User: The target is a SnoaL-like domain-containing protein.

Target sequence: MDPKAEAEDIHQRREGKTSKSTAANNKAIVLEAIETLFNKRDYAAAERFWSPNYIQHSAHIAPGRDGLFGLVKSPPDTLNYEHDMIVAEGNLVIVHGRFSGSGAPTSWIAADILVMEEGVLAEHWDDTQDEATSVQSKSGNPMFGSSFPG

Starting minibinder sequence: SELLEFLRALRRFIRWLMEFVRRVAAAGGPLEGALHYYYSKLESYVEQAEGLRGLSPEERREYEEVMREYEELKRRYEELMERNRRRRAAAQ

Co-folded model of the target and the binder:
Amino acid sequence: MDPKAEAEDIHQRREGKTSKSTAANNKAIVLEAIETLFNKRDYAAAERFWSPNYIQHSAHIAPGRDGLFGLVKSPPDTLNYEHDMIVAEGNLVIVHGRFSGSGAPTSWIAADILVMEEGVLAEHWDDTQDEATSVQSKSGNPMFGSSFPG
Amino acid sequence: SELLEFLRALRRFIRWLMEFVRRVAAAGGPLEGALHYYYSKLESYVEQAEGLRGLSPEERREYEEVMREYEELKRRYEELMERNRRRRAAAQ
């Protein structure tokens, strides 16, 4: 076998394995970051998951890590987040989840879109909706999980 | 009843937002956008409440308290947002 061809083959296999590990690792990092910030509210531990240059696109969150962390400090200590779907491709992660316990009369279903850089959360967009009850639902299917709220 | 539970939750949300208005008035800055968002959510819930029909006497009393507390919150929120708008304009 040509030594150059063998070296290139080894590098390609390693890069492919690294790419799959990077996507799985990005999903794990996102889930740990969310858990640390929203559920544990351990702000000191959470800080290192977000880039110091974090870019926010949500209309209701002020810029940077301080904007996000300030928003999370606002609700009662009953705030809770849980996910049901998460996908990653390259440095992009999309997670579908539910915020409950904010004090609002309904939970909120969110799609959160994240750009990862060097193992941290660097950029974020979101879309949110009030969680529909079975009476409100036209499709007859819950927006989150397998059961309607209430 | 489900309607009564909704109205009671809405009343708790209004009270929480009243406190949030006070925090933003004291601290300013990064919380103003979050307050605006939560206030917008409140207005959608109030609209839902205004659409309710066939309320029992107990539900009607709770609804009236919701609306009274909402109007007071609205007044304070609008005063705060106008004050902050003026402060930003003066800093330009």
């Amino acid at each position: 076998m040509d030594p150059k061809a063998e070296a290139e083959d080894i590098h390609q296999r390693r890069e492919g394995k690294t790419s799959k590990s990077t996507a799985a690792n990005n999903k794990a990092i996102v889930l740990e970051a969310i858990e640390t910030l929203f559920n544990k509210r351990d702000y000191a531990a959470a800080e290192r998951f977000w880039s110091p240059n974090y870019i926010q696109h949500s209309a209701h969150i002020a810029p940077g890590r301080d904007g996000l962390f300030g928003l999370v400090k606002s609700p009662p200590d009953t705030l809770n987040y849980e996910h049901d779907m998460i996908v990653a491709e390259g440095n992009l992660v999309i997670v579908h989840g539910r915020f409950s316990g904010s004090g609002a009369p309904t939970s909120w279903i969110a799609a959160d879109i994240l750009v990862m850089e060097e193992g941290v959360l660097a950029e974020h967009w979101d879309d949110t909706q009030d969680e529909a009850t079975s009476v409100q639902s036209k499709s007859g299917n819950p927006m989150f999980g397998s059961s309607f709220p209430g | 009843s489900e309607l009564l539970e909704f109205l009671r939750a809405l009343r708790r949300f209004i009270r929480w937002l009243m406190e949030f208005v006070r925090r933003v008035a004291a601290a300013g800055g990064p919380l103003e956008g979050a307050l605006h968002y939560y206030y917008s959510k409140l207005e959608s819930y109030v609209e839902q409440a205004e659409g309710l029909r066939g309320l029992s006497p107990e539900e009607r009393r709770e609804y009236e308290e919701v609306m009274r507390e909402y109007e007071e919150l609205k007044r304070r929120y609008e005063e705060l947002m106008e004050r902050n708008r003026r402060r930003r304009a003066a800093a330009q």

All structures and outcomes here come from computational predictions of the interface, not from measurements.

What happens on swapping binder Ala34 to Gly?

Expert: Ala34, in helix 2, shares a backbone hydrogen bond with target His60. The swap is predicted to be tolerated, with no gain, so the starting sequence remains the working design. Gly34 only grazes target Gly70, Leu71 and Ser74, but new packing by binder Tyr37 and Tyr38 may compensate.

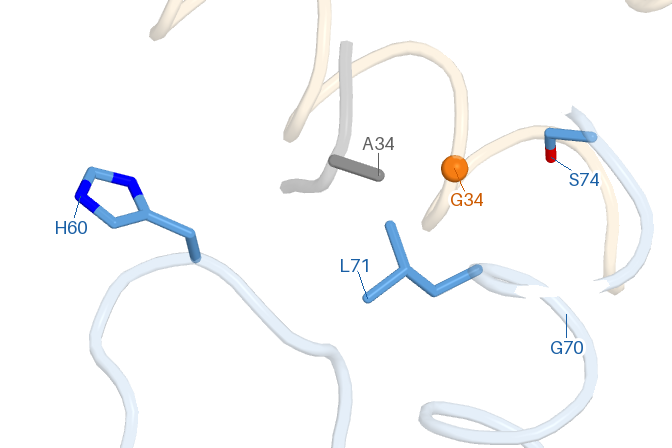
Binder Ala34 to Gly, with the old residue gray, the new one orange and target His60, Gly70, Leu71 and Ser74 blue. Here and below, any dashes link polar atoms that lie close in one sampled model; the discussion ignores those that don't recur across predictions.

User: What about Glu2 to Lys, Phe6 to Leu, Ala34 to Pro and Gln48 to Arg together?

Expert: On the target, Phe6 rests against Pro105, Ala34 bonds to His60 and Gln48 brushes Asp130 and Gln136, while Glu2 has no lasting partner. This mutant scores below the working design and cannot be placed reliably. Proline may disturb helix 2, though no swap can be blamed individually.

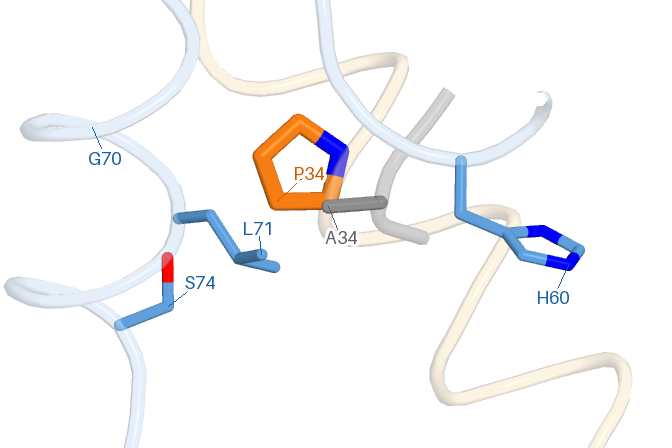
Binder Ala34 to Pro, with target His60, Gly70, Leu71 and Ser74.

User: And Phe13 to Ile with Phe20 to Asn?

Expert: Both sit in helix 1, where Phe13 covers target Gly103, Ala104 and Pro105, and Phe20 meets target Ser74. The predicted effect is negative. The new pose is uncertain, but losing two rings plausibly removes useful nonpolar surface.

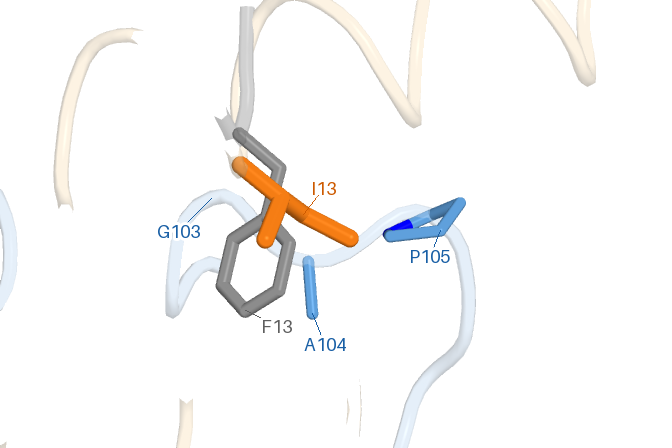
Binder Phe13 to Ile, overlaid on the earlier pose beside target Gly103, Ala104 and Pro105.

User: How do Ala9 to Leu, Trp16 to Leu, Arg23 to Tyr and Ala34 to Gln fare?

Expert: Trp16 lies along target Ser74, Pro75 and Pro76, bonding to the Ser74 backbone. Ala9 meets target Pro105, Arg23 skims target Ser74, and Ala34 has its backbone bond. The combination is predicted to be damaging. Without a dependable pose, the cause stays open.

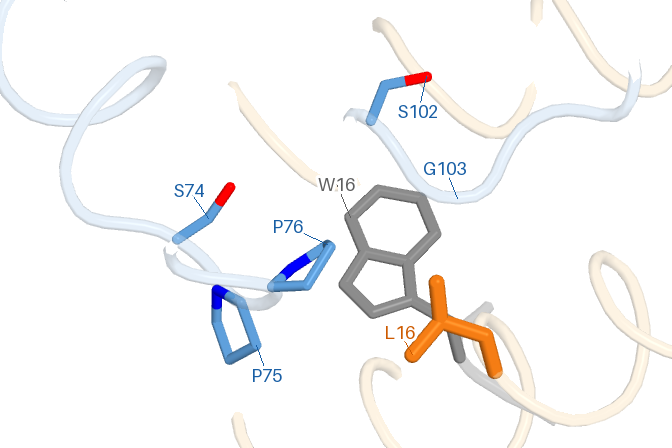
Binder Trp16 to Leu, with target Ser74, Pro75, Pro76 and Ser102.

User: What does Leu10 to Lys do alone?

Expert: Leu10, in helix 1, just reaches target Pro105. The mutant scores below the working design. Its placement is unresolved, though a charge may be unwelcome among the nonpolar side chains around that proline.

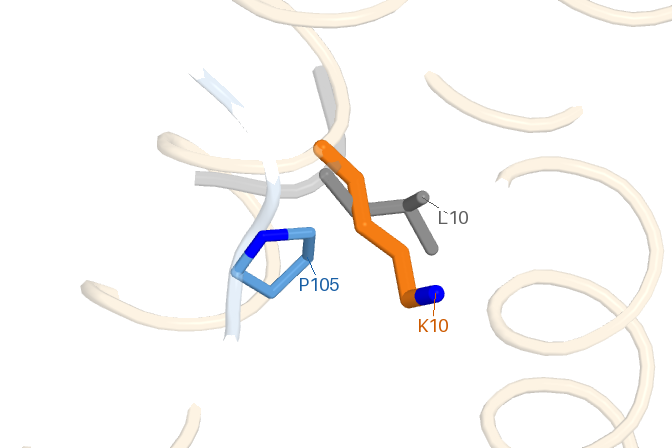
Binder Leu10 to Lys, near target Pro105.

User: And next door, Ala9 to Gln?

Expert: Ala9 sits against target Pro105. The predicted effect is neutral, and the swap is not kept. The pose is too uncertain to say what glutamine touches.

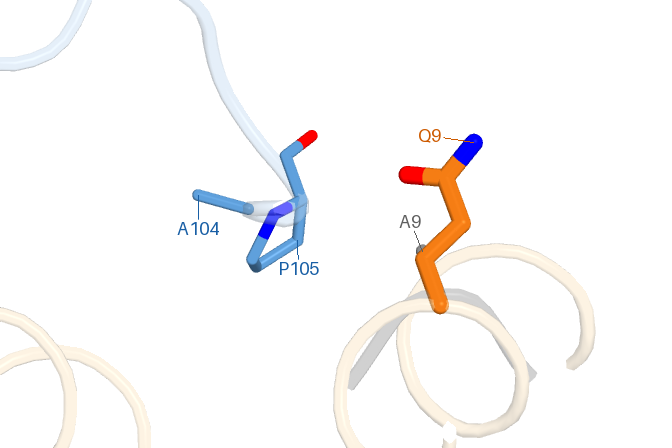
Binder Ala9 to Gln, beside target Ala104 and Pro105.

User: What about Gly33 to Ser, Gln48 to Glu, Arg53 to Lys and Ser56 to Thr?

Expert: Gly33 lightly touches target His60, and Gln48 target Asp130 and Gln136. The other two lie in a binder loop without steady target contact. The set is predicted to be tolerated, leaving the working design unchanged. Ser33 grazes target His60, Ile61 and Ala62, and Glu48 target Gln136. Binder Ala34 loses its backbone bond, which again appears dispensable.

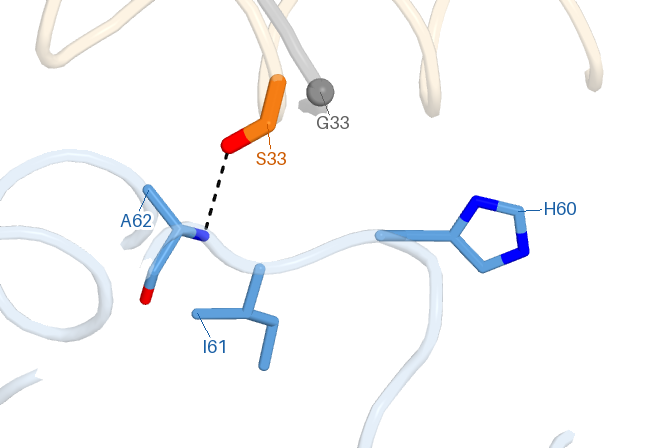
Binder Gly33 to Ser, with target His60, Ile61 and Ala62.

User: How does Ala9 to Phe compare?

Expert: It replaces the methyl group resting on target Pro105, and the predicted effect is negative. No trustworthy pose emerges. Since glutamine is tolerated here, the trouble may be the rigid, bulky ring rather than any increase in size.

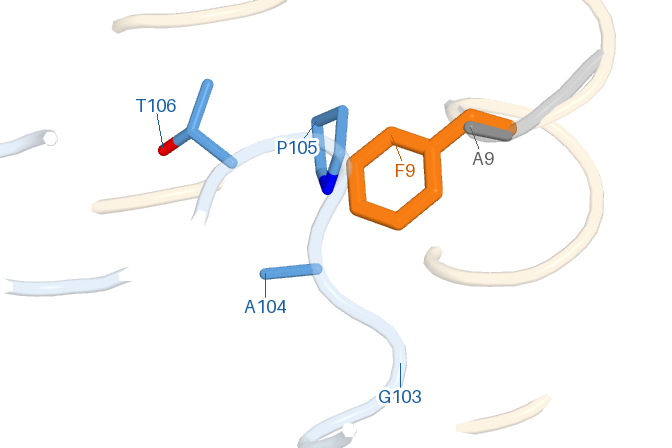
Binder Ala9 to Phe, overlaid on the earlier pose beside target Gly103 through Thr106.

User: What about Trp16 to Gln?

Expert: Trp16 spans target Ser74, Pro75 and Pro76 and hydrogen-bonds to the Ser74 backbone. This mutant scores far above the working design and takes its place.

Gln16 still touches target Pro76 but bonds to the backbone of target Ser102. Binder Leu10 settles onto target Pro105, and binder Phe20 and Arg23 onto target Pro75, while contacts from binder Leu31 to target Gly70 and binder Ala34 to target His60 disappear. A slimmer side chain with an amide suited to exposed backbone probably lets helix 1 seat better.

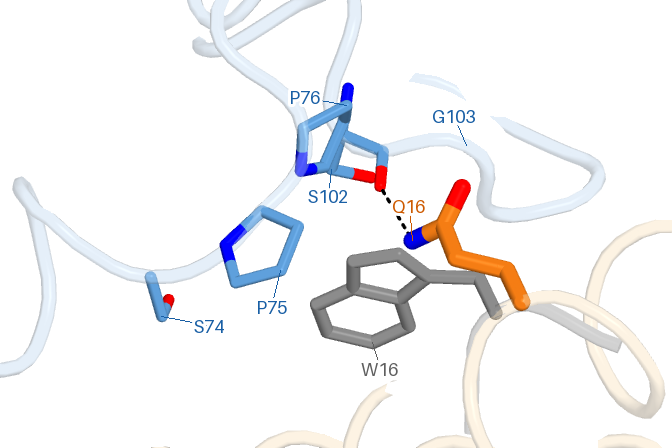
Binder Trp16 to Gln, among target Ser74, Pro75, Pro76 and Ser102.

User: What follows from Leu31 to Asp, Gly33 to Ser, Tyr45 to Asp and Gln48 to Arg?

Expert: All are in helix 2. Leu31 now leans on target Ser74, Gly33 skims target His60 and Ala62, and Gln48 bonds to target Asp130. Tyr45 lies against target Ala104, Pro105 and Asp130, with hydrogen bonds to Thr106, Trp108 and Asp130. The mutant is predicted to be advantageous, and all four swaps carry forward.

Arg48 forms a salt bridge with target Asp130 and bonds to target Gln136 and the Glu131 backbone. Asp45 retains target Pro105 and Thr106, though it sits near the like charge of Asp130. Asp31 and Ser33 make little or no contact. Binder Tyr38 gains a hydrogen bond to the backbone of target Leu71, and binder Ser44 one to target Asp130. Arginine's fit to this acidic patch is a plausible contributor, but it is not tested alone.

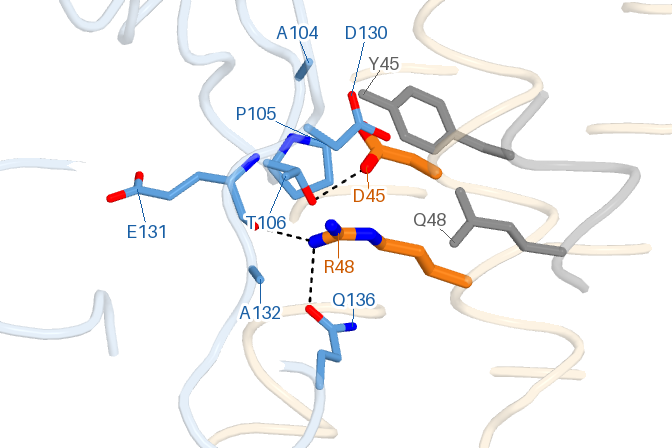
Binder Tyr45 to Asp and Gln48 to Arg, with target Pro105, Thr106, Asp130, Glu131 and Gln136.

User: And Ala9 to Leu, Gln16 to Glu, Tyr37 to Phe and Arg48 to Leu?

Expert: On the target, Ala9 meets Pro105, Gln16 holds Pro76 and Ser102, Tyr37 nestles against His60, Leu71 and Trp108, and Arg48 engages Asp130, Glu131 and Gln136. The predicted effect is negative. Leu9 keeps its contact and Phe37 adds target Ile61 and Leu79, but Glu16 and Leu48 hardly reach the target. Their lost polar bonds may outweigh the added packing.

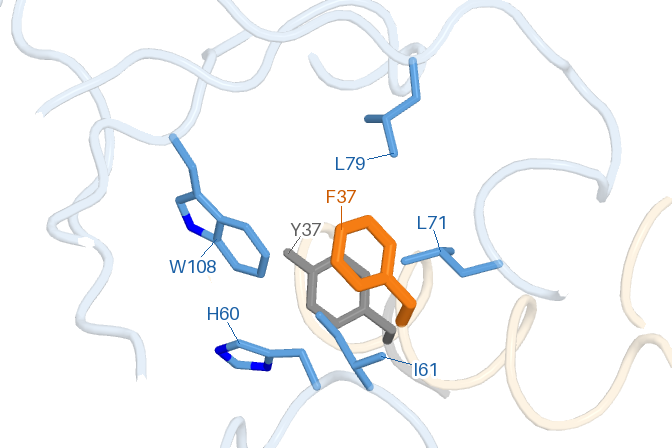
Binder Tyr37 to Phe, among target His60, Ile61, Leu71, Leu79 and Trp108.

User: What about Phe13 to Tyr, Gln16 to Ser, Arg23 to Met and Ala34 to Glu?

Expert: Phe13 and Gln16 grip the target loop from Ser102 to Pro105, Arg23 brushes target Ser74, and Ala34 now rests on target Leu71. The mutant scores far below the working design, with no reliable pose. Serine may be too short to replace glutamine's bond, and glutamate may suit a leucine neighbor poorly, but these effects cannot be separated.

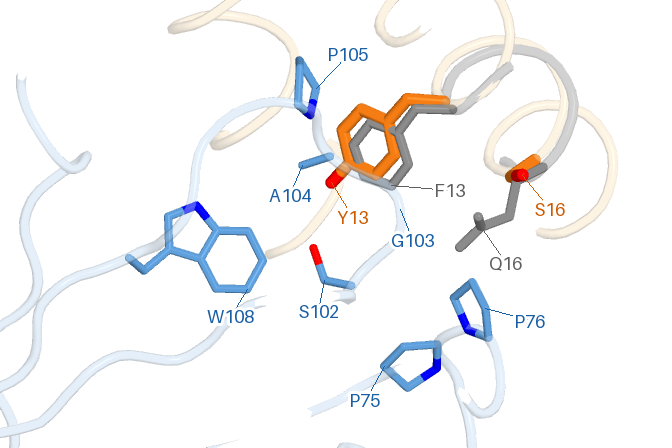
Binder Phe13 to Tyr and Gln16 to Ser, with target Pro76 and Ser102 through Pro105.

User: What does Phe20 to Tyr do?

Expert: Phe20 lies against target Ser74. The swap is predicted to be severely damaging. Tyr20 adds a hydrogen bond to that serine, yet binder Gln16 leaves target Pro76 and binder Tyr38 loses its bond to target Leu71. Accommodating the hydroxyl may shift both helices.

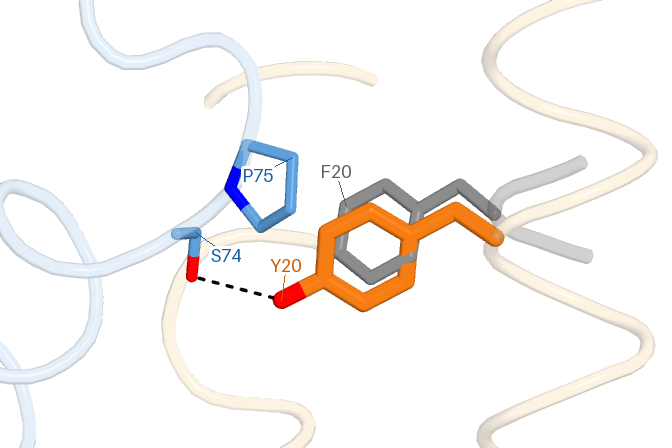
Binder Phe20 to Tyr, beside target Ser74 and Pro75.

User: And Phe20 to Trp?

Expert: Starting from the same contact with target Ser74, the predicted effect is strongly negative. Trp20 also reaches target Pro75, while binder Tyr38 loses both that proline and its bond to target Leu71. The larger ring seems to compete with Tyr38 for room.

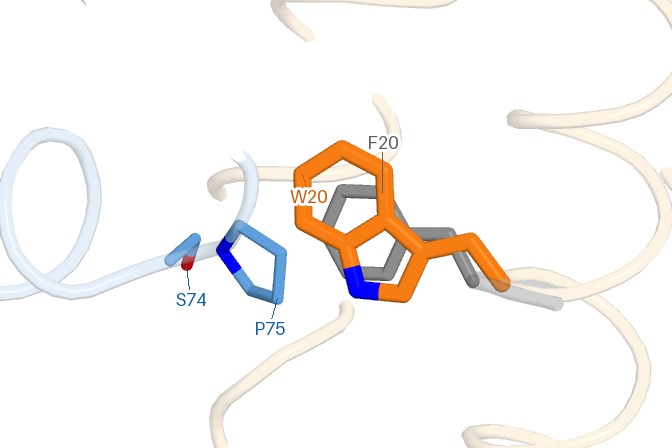
Binder Phe20 to Trp, beside target Ser74 and Pro75.

User: How about His36 to Gln with Tyr37 to Phe?

Expert: In helix 2, His36 has no regular target partner, while Tyr37 touches target His60, Leu71 and Trp108. The pair scores above the working design, and both swaps are kept. Phe37 holds the same three residues, and Gln36 stays off the target. Binder Asp45 gains a backbone bond to target Thr106 and no longer sits close to target Asp130. This largely nonpolar patch may prefer a ring without a hydroxyl, although Gln36 could also contribute.

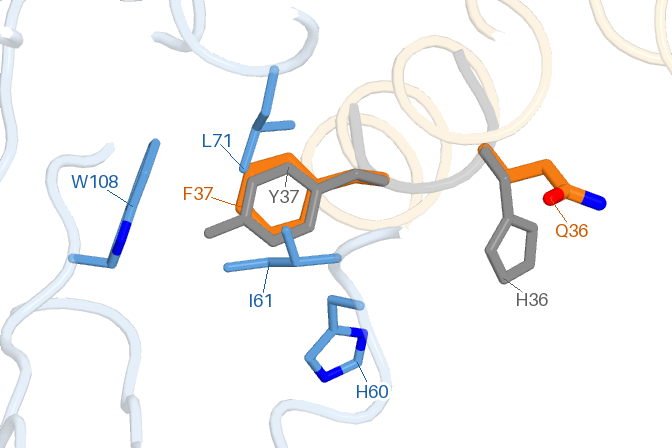
Binder Tyr37 to Phe and His36 to Gln, with target His60, Ile61, Leu71 and Trp108.

User: What happens with Leu42 to Ala?

Expert: Leu42, also in helix 2, makes no sustained target contact. The mutant scores far below the working design. Ala42 makes none either, but binder Gln16 slips off target Pro76, binder Phe20 leaves target Ser74, and binder Tyr38 loses its bond to target Leu71, despite a few gains elsewhere. Leucine probably supports the binder's own core, keeping the helices aligned.

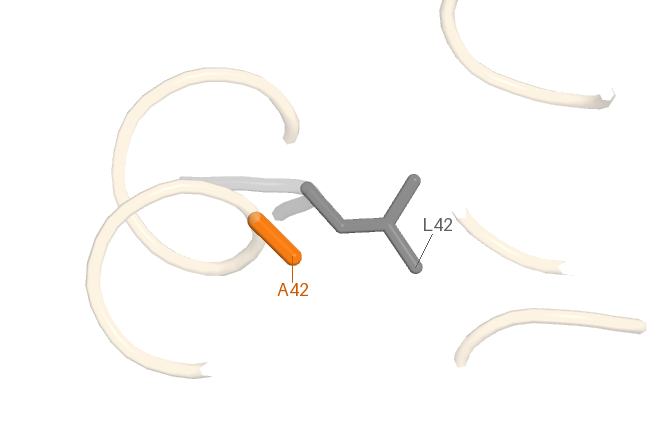
Binder Leu42 to Ala, with no target residue near enough to draw.

User: And Phe20 to Leu with Pro57 to Glu?

Expert: Phe20 meets target Ser74, whereas Pro57, in helix 3, is off the interface. The pair is predicted to be tolerated but is not adopted. Leu20 only grazes the serine, and Glu57 finds no target partner. Avoiding extra bulk at position 20 may matter more than close packing.

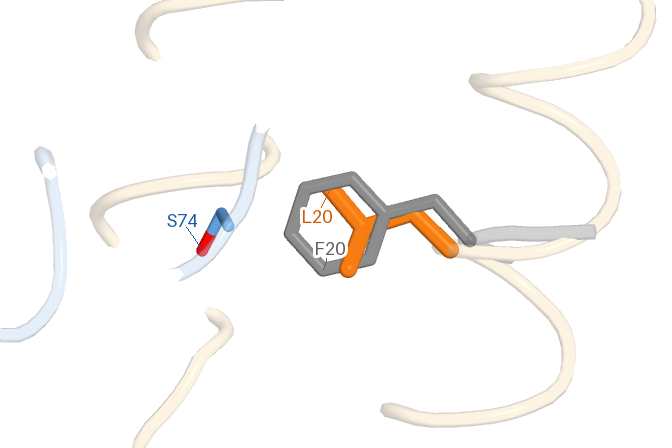
Binder Phe20 to Leu, near target Ser74.

User: What about Gln16 to Arg, Asp31 to Ala, Phe37 to Tyr and Val66 to Ile?

Expert: Gln16 engages target Pro76 and Ser102, and Phe37 target His60, Leu71 and Trp108. Asp31 and Val66 lack stable target contacts. This mutant is predicted to be highly damaging. Arg16 keeps the proline but loses the serine bond, Tyr37 keeps the same partners, and Ala31 and Ile66 gain none. Binder Tyr38 and Asp45 lose their bonds to the target backbone. That thinner bonding network may explain the drop, without singling out one swap.

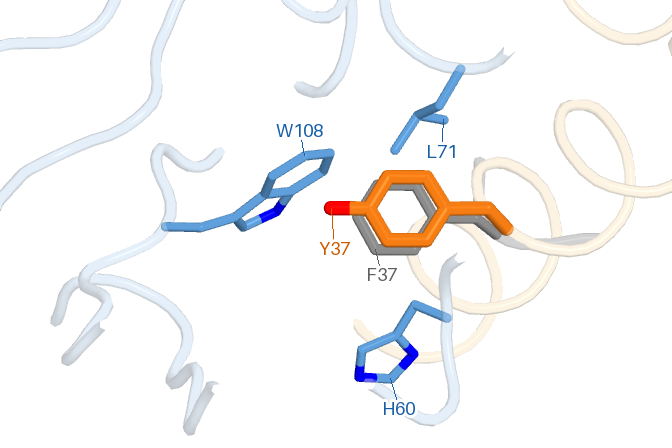
Binder Phe37 to Tyr, with target His60, Leu71 and Trp108.

User: Which design comes out best, and what does this target want from a binder?

Expert: The best carries Trp16 to Gln, Leu31 to Asp, Gly33 to Ser, His36 to Gln, Tyr37 to Phe, Tyr45 to Asp and Gln48 to Arg. It scores far above the start, with a confidently predicted interface.

Its sequence is: SELLEFLRALRRFIRQLMEFVRRVAAAGGPDESALQFYYSKLESDVERAEGLRGLSPEERREYEEVMREYEELKRRYEELMERNRRRRAAAQ

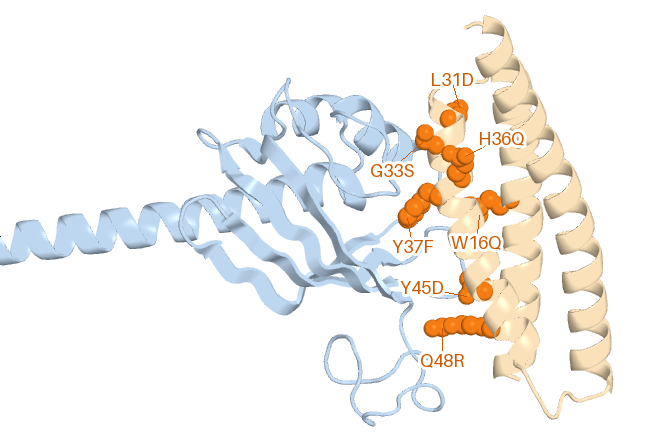
The whole final complex, with the target pale blue, the binder pale orange and side chains changed from the start as orange spheres.

On binder helix 1, the predictions favor nonpolar Phe6, Leu10 and Phe13 around target Pro105, and a moderately sized hydrophobic residue, Phe or Leu, at position 20. Glutamine at 16, reaching the backbone of target Ser102, is the one gain traced to a single swap.

On helix 2, they favor Phe37 against target His60, Leu71 and Trp108, and Tyr38 bonded to the backbone of target Leu71. The interface then turns polar: Lys41 and Ser44 pair with target Asp130, Asp45 with target Thr106, and Arg48 with target Thr106, Glu131 and Gln136. These preferences rest on modelled contacts and grouped swaps.

The predictions argue against Phe at binder position 9, Lys at 10, Tyr or Trp at 20, and trimming Leu42, which appears to support the interface from behind.